# Reshaping a minibinder for a Ralstonia YCII-related protein

A glutamate on the target, a YCII-related domain-containing protein from Ralstonia, formed its only salt bridge with the starting minibinder. Nearby, an alanine-rich target helix lay against the binder's second and third helices. All structures and outcomes here came from prediction rather than measurement.

Target: MLYLILFTYRAPLDVLDRVLPAHRAHLQAHYASGHFLMSGPFFPREGGGILARGESREAIEAIVARDPFVVEQLVEARVIAWAPNRRLDEVPQAWLPEAAASTRTDEDAAARPLS

Starting binder: MPSYNERDLERFERLERRLERLAEESEFAREALESLQDYMRQVRRGELDEFAVRIALRMMSPVVEIFEELARRRSGSGGGRRAAQ

Structure prediction before any mutation:
């Protein structure tokens, strides 16, 4: 199970930028813990996203609640549980939660074209 | 006037010492330490307002605790095994 953490900015960018170093330090702690896999601002810069993994939705929500942007009420945050069952080989398998092989069952979607 | 106070700087200094130890073994901790030290320099110079000082303190303590917890889990902190190298 992965989690999509989506921020919508609720404050001017100059306020967000003053808090950004603390937000980055929070991100570094959770990259180090292995909870965060990647993150960045949206384009246009009206929000940002974090791709996360963890033991439960509750654990991820607790991490998000401590983000400086959330603590200081500069963003609205959403956490979406997401269970990817397909990947290109370039995406590390270690990012996917270990399942009882259900994400790798032989439902090879034979040559389904991308849109 | 900036609302720097002695307790806030003391809290920063305690966090810095704890994080310095962790930064020797973690590049992520080193980057977090750099953010903390930037804030500390600005506080000492009176360049941060009360809002920014408050935010930096509230955020950095849990960060240091997370790094400390990770270090304990990696080392099995009671062991004197190959970690002595």
């Amino acid at each position: 199970m992965l989690y999509l953490i989506l921020f919508t900015y609720r404050a001017p960018l100059d306020v967000l930028d003053r808090v950004l170093p603390a937000h980055r330090a929070h991100l570094q702690a959770h990259y180090a813990s292995g909870h965060f896999l990647m993150s960045g601002p949206f384009f246009p810069r009206e929000g940002g996203g974090i791709l996360a993994r963890g033991e439960s939705r509750e654990a991820i929500e607790a991490i998000v609640a401590r983000d400086p942007f959330v603590v200081e009420q500069l963003v609205e945050a959403r956490v979406i549980a997401w269970a990817p069952n397909r990947r290109l080989d370039e995406v590390p398998q270690a990012w996917l939660p270990e399942a009882a092989a259900s994400t790798r069952t032989d439902e090879d979607a034979a040559a389904r074209p991308l849109s | 006037m900036p609302s720097y106070n002695e307790r806030d700087l003391e809290r920063f200094e305690r966090l810095e010492r704890r994080l310095e130890r962790l930064a020797e073994e973690s590049e992520f901790a080193r980057e977090a330490l750099e953010s903390l030290q930037d804030y500390m320099r600005q506080v000492r110079r009176g360049e941060l307002d009360e809002f920014a000082v408050r935010i930096a303190l509230r955020m950095m303590s849990p960060v240091v605790e997370i790094f400390e917890e990770l270090a304990r889990r990696r080392s099995g902190s009671g062991g004197g095994r190959r970690a002595a190298q």

Each step made substitutions in the parent sequence, the best binder up to that point.

## Step 1: phenylalanine 28 to alanine, isoleucine 66 to leucine

Binder Phe28, on helix 2, touched target Gln28, Tyr31 and Ala32; Ile66, on helix 3, touched target Ala29. Predicted binding, given these substitutions, stayed about level, and the parent sequence was retained.

Ala28 reached only target Gln28, and binder Phe67 lost target Ala32, while Leu66 added target His30. Losses and gains may have cancelled.

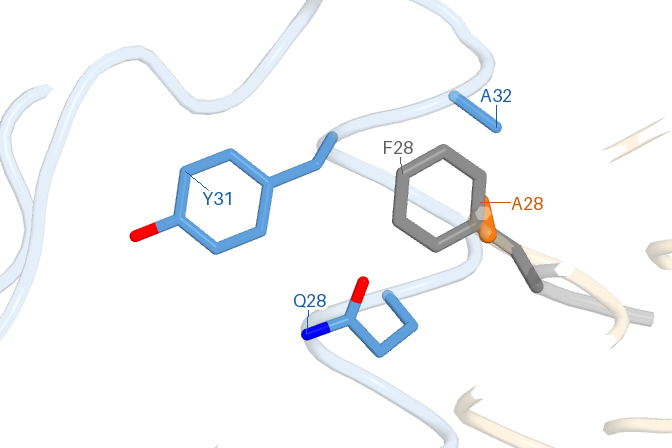
Phenylalanine 28 (gray) to alanine (orange), beside target Gln28, Tyr31 and Ala32 (blue). Here and below, any dashes link polar atoms that lie close in one sampled model; the discussion ignores those that don't recur across predictions.

## Step 2: arginine 54 to tyrosine, isoleucine 66 to valine, phenylalanine 67 to isoleucine

On helix 3, Arg54 had no lasting target partner, Ile66 met target Ala29, and Phe67 covered target Gln28, Ala29 and Ala32. With these substitutions, predicted binding weakened. The variant could not be placed reliably; smaller side chains may have left the alanines poorly covered.

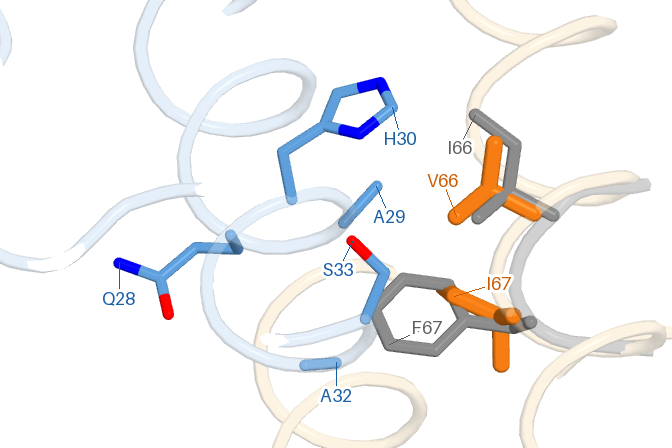
Isoleucine 66 to valine and phenylalanine 67 to isoleucine, overlaid on the earlier pose near target Gln28, Ala29 and Ala32.

## Step 3: alanine 32 to methionine, isoleucine 55 to phenylalanine

Binder Ala32, on helix 2, faced target Ala25; Ile55, on helix 3, touched target Glu72. Introduced into the parent sequence, the pair produced a predicted loss in binding. The complex was uncertain, but either larger residue might have crowded the interface.

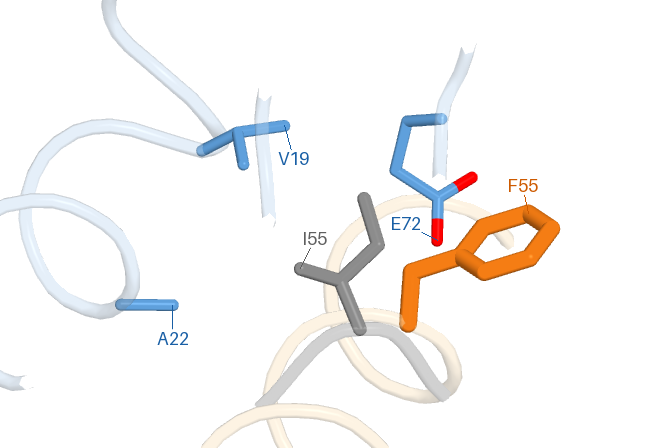
Isoleucine 55 to phenylalanine, near target Val19, Ala22 and Glu72.

## Step 4: glutamate 31 to threonine, phenylalanine 67 to leucine

Glu31, on helix 2, hydrogen-bonded to target Gln28, which binder Phe67 also touched. The pair seemed unfavorable to modelled binding. No dependable arrangement emerged, possibly because threonine lacked glutamate's reach or leucine lacked the ring's flat face.

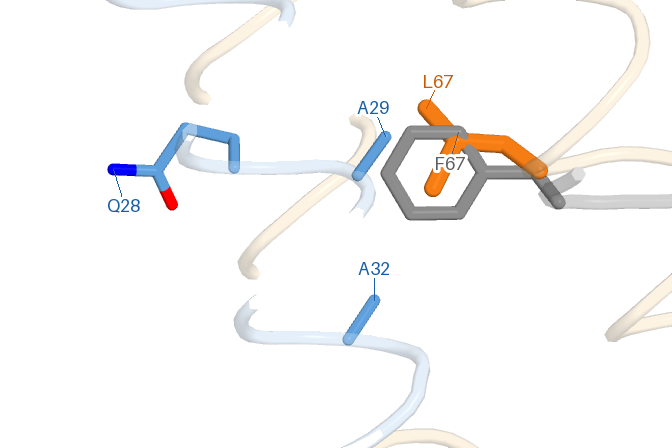
Phenylalanine 67 to leucine, beside target Gln28, Ala29 and Ala32.

## Step 5: phenylalanine 67 to tryptophan

Phe67 rested across target Gln28, Ala29 and Ala32. Predicted binding, given this substitution alone, dropped, and the binder's placement became unclear. Aromatic character was evidently insufficient; tryptophan's double ring was perhaps too large.

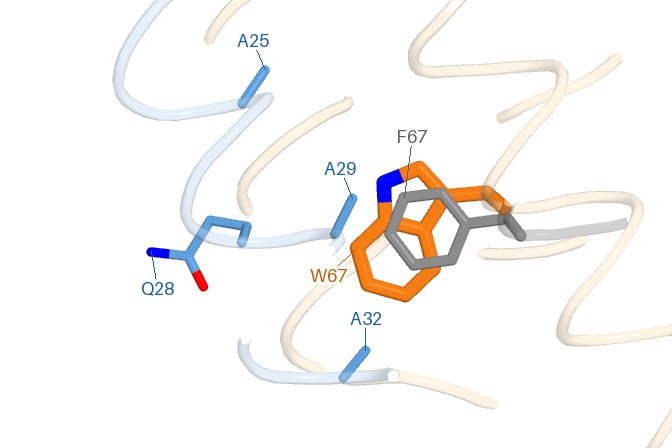
Phenylalanine 67 to tryptophan, near target Ala25, Gln28, Ala29 and Ala32.

## Step 6: phenylalanine 28 to valine, tyrosine 39 to tryptophan, isoleucine 55 to aspartate

Tyr39, on helix 2, hydrogen-bonded to the target backbone at Arg18 and Ala22. Binder Phe28 lay against target Tyr31 and its neighbors, and Ile55 against target Glu72. With all three replaced, computed binding weakened.

The geometry was unresolved. Losing tyrosine's hydroxyl, shrinking Phe28 or placing a negative charge beside Glu72 could each have contributed.

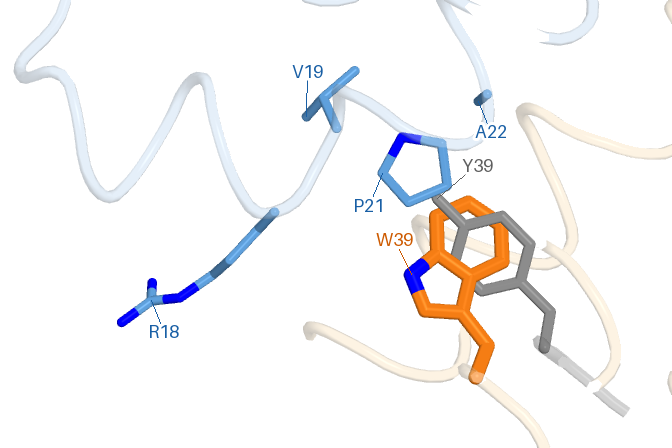
Tyrosine 39 to tryptophan, near target Arg18, Val19, Pro21 and Ala22.

## Step 7: serine 35 to isoleucine, proline 62 to tryptophan

Ser35, on helix 2, only grazed target Pro21 and Ala25, as Pro62, on helix 3, did target Arg66. Introduced together, the substitutions produced a large predicted gain in binding and were carried forward.

Ile35 nestled against target Pro21, Arg24 and Ala25, and Trp62 against target Arg66. Binder Asp49 gained a salt bridge to target Arg18 and Met59 reached target His26, although Tyr39 lost its bond to the Arg18 backbone. Fuller packing probably helped, as might removing proline, which interrupts a helix's hydrogen bonding.

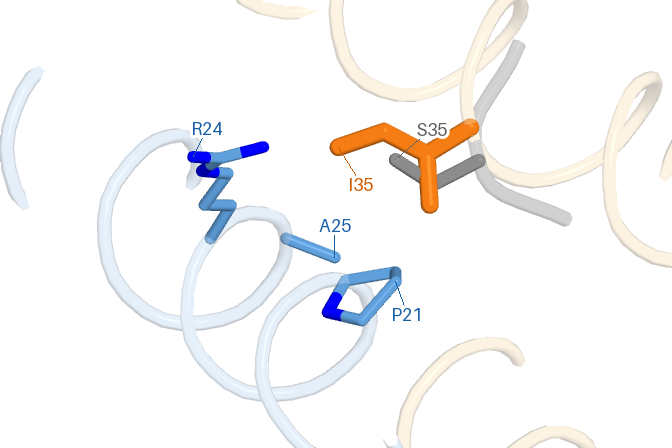
Serine 35 to isoleucine, beside target Pro21, Arg24 and Ala25.

## Step 8: leucine 70 to methionine

Leu70, late in helix 3, touched target Ala32 and Ser33. Methionine appeared unfavorable to predicted binding and was discarded. It kept the same partners, so the contacts did not explain the loss.

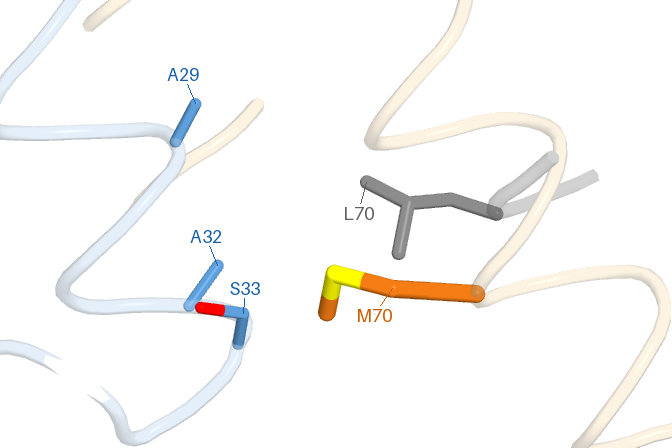
Leucine 70 to methionine, near target Ala29, Ala32 and Ser33.

## Step 9: isoleucine 55 to valine

Ile55 now touched target Val19 and Glu72. Modelled binding, given valine here, rose, and the variant became the parent sequence. Val55 kept both partners, while binder Phe51 gained contact with target Val19. Removing one carbon may have let helix 3 settle more comfortably.

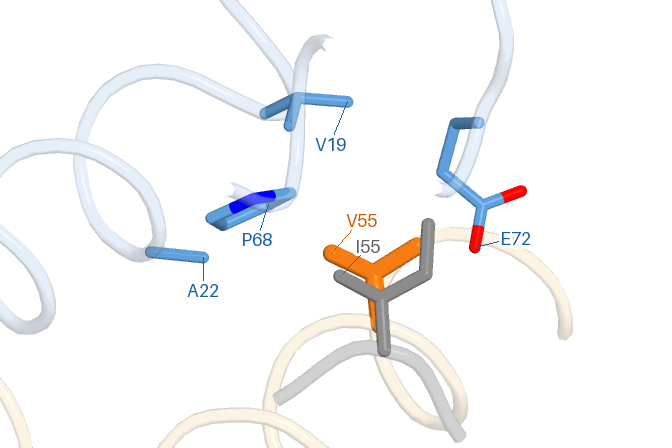
Isoleucine 55 to valine, near target Val19, Ala22, Pro68 and Glu72.

## Step 10: isoleucine 35 to tyrosine, tryptophan 62 to aspartate, leucine 70 to threonine

Ile35 covered target Pro21, Arg24 and Ala25; Trp62 met target Arg66 and Val71; Leu70 met target Ala32 and Ser33. With these substitutions, predicted binding improved, and all three were kept.

Tyr35 retained its predecessor's partners, Asp62 formed a salt bridge with target Arg66, and Thr70 touched only target Ser33. Binder Tyr39 regained its bond to target Arg18, and binder Ala32 and Met59 added packing, while Asp49 lost its bridge and Phe51 its contacts. Charge pairing plausibly helped, though no substitution was isolated.

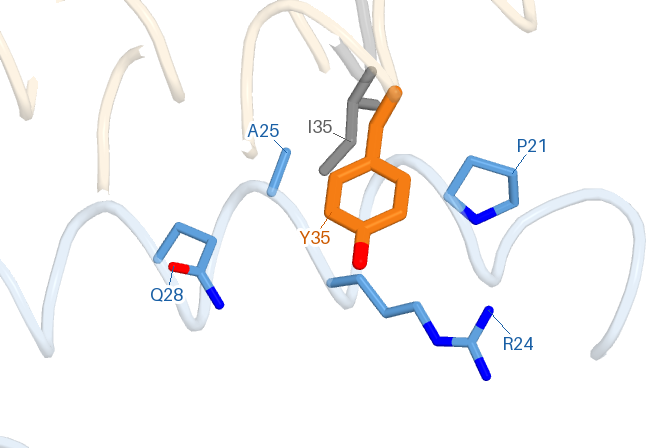
Isoleucine 35 to tyrosine, near target Pro21, Arg24, Ala25 and Gln28.

## Step 11: tyrosine 4 to phenylalanine, valine 63 to isoleucine, phenylalanine 67 to leucine

Tyr4, on helix 1, made no consistent target contact. On helix 3, Val63 touched target Ala25 and His26, and Phe67 covered target Gln28, Ala29 and Ala32. Introduced into the parent sequence, the trio produced a large predicted loss in binding.

No trustworthy complex resulted. Leu67 had also featured in step 4, which cast suspicion on it, but crowding at position 63 remained possible.

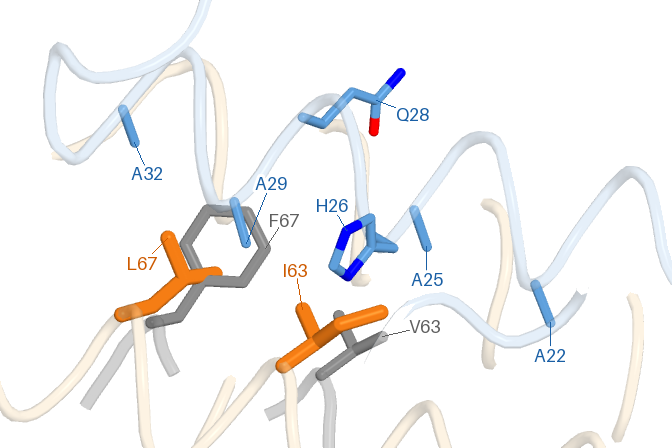
Valine 63 to isoleucine and phenylalanine 67 to leucine, near target Ala25, His26, Ala29 and Ala32.

## Step 12: phenylalanine 28 to alanine, valine 63 to asparagine

Phe28 still met target Gln28, Tyr31 and Ala32, and Val63 target Ala25 and His26. The pair seemed strongly unfavorable to computed binding, leaving the binder's position uncertain. Because Ala28 had been tolerated in step 1, albeit in another background, burying polar asparagine was the likelier cause.

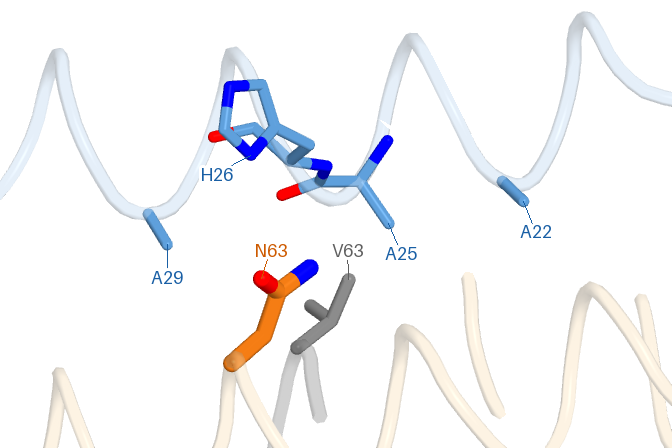
Valine 63 to asparagine, near target Ala22, Ala25, His26 and Ala29.

## Step 13: glutamate 47 to aspartate, phenylalanine 51 to lysine

Neither Glu47, in a loop, nor Phe51, on helix 3, now engaged the target consistently. Predicted binding, given these substitutions, rose, and both entered the parent sequence. The new residues found no stable partners either, and binder Glu69 lost a salt bridge to target Arg66, so the contacts left the gain unexplained.

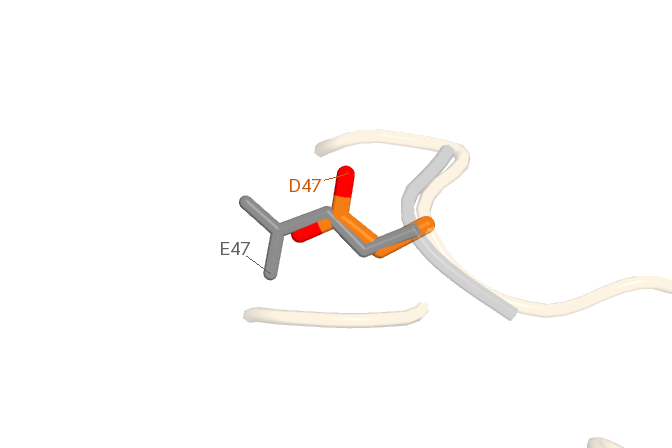
Glutamate 47 to aspartate, with no target residue near enough to draw.

## Step 14: tyrosine 35 to phenylalanine, tyrosine 39 to phenylalanine

Tyr35 lay over target Pro21, Arg24 and Ala25, while Tyr39 hydrogen-bonded to the target backbone at Arg18, Val19 and Ala22. With both hydroxyls removed, predicted binding weakened sharply.

The new contacts could not be established. Phenylalanine's side chain cannot make those backbone bonds, which pointed to position 39 without clearing position 35.

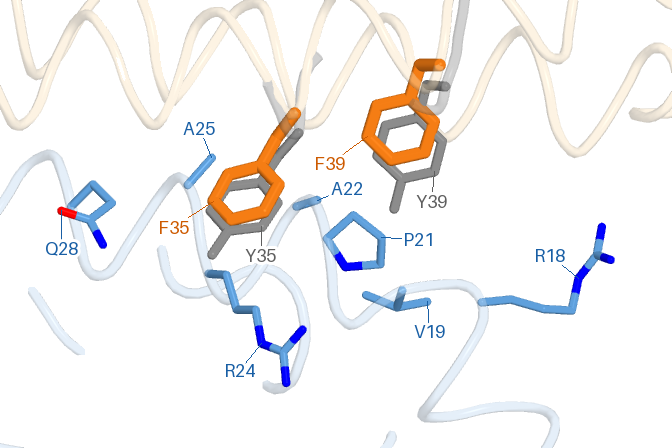
Tyrosines 35 and 39 to phenylalanine, near target Arg18, Val19, Pro21, Ala22 and Arg24.

## Step 15: phenylalanine 28 to tryptophan, arginine 58 to lysine

Phe28 touched target Gln28, Tyr31 and Ala32, and Arg58, on helix 3, formed the salt bridge with target Glu72. Together, the substitutions produced a large loss in modelled binding.

Trp28 kept the same partners, but Lys58 lost the bridge. Lysine's shorter reach may have mattered despite its matching charge, although a cost from tryptophan could not be excluded.

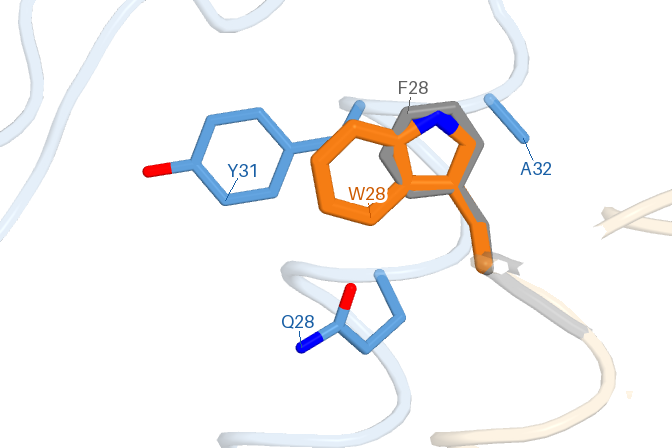
Phenylalanine 28 to tryptophan, beside target Gln28, Tyr31 and Ala32.

## Step 16: aspartate 62 to tryptophan, isoleucine 66 to glutamine

Asp62 paired with target Arg66, and binder Ile66 touched target Ala29, His30 and Arg66. Placed in the parent sequence, these substitutions appeared strongly unfavorable to predicted binding.

No clear binding mode emerged. Tryptophan could not form the salt bridge but had been accommodated earlier, so polar glutamine in a packing position probably added to the loss.

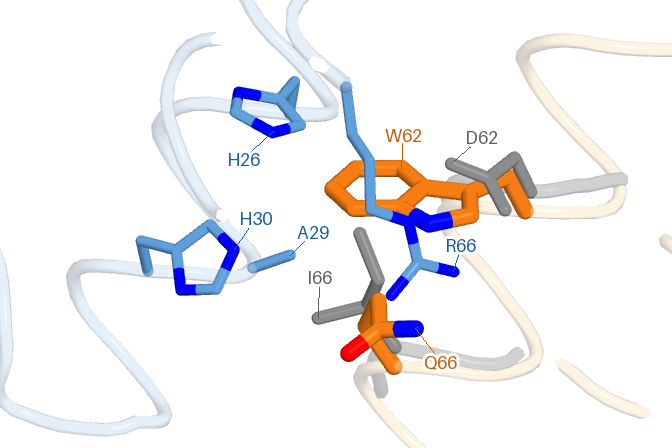
Aspartate 62 to tryptophan and isoleucine 66 to glutamine, overlaid on the earlier pose near target His26, Ala29, His30 and Arg66.

## What the target wanted from a binder

The best design came from step 13, with a confidently modelled interface and far better predicted binding than the start. It carried Tyr35, Asp47, Lys51, Val55, Asp62 and Thr70.

Final binder: MPSYNERDLERFERLERRLERLAEESEFAREALEYLQDYMRQVRRGDLDEKAVRVALRMMSDVVEIFEETARRRSGSGGGRRAAQ

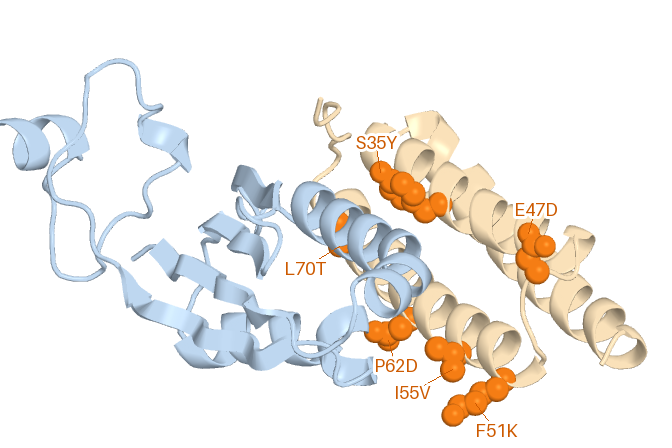
The final complex, with the target pale blue, the binder pale orange and side chains differing from the start as orange spheres.

The predictions favored closely fitted nonpolar side chains over the target's alanine-rich helix, notably binder Val63, Ile66 and Phe67, alongside the untested Met59 and Met60. On helix 2, they favored a substantial residue at 35 and a tyrosine at 39 that bonded to the target backbone. Binder Arg58 and Asp62 complemented target Glu72 and Arg66, and valine was preferred to isoleucine at 55.

They disfavored tryptophan at 67 and methionine at 70. Less certainly, because the substitutions came in groups, they argued against extra bulk at 32 or 55, polar residues at 63 or 66, lysine at 58, and removing the Phe67 ring or the interface tyrosines' hydroxyls.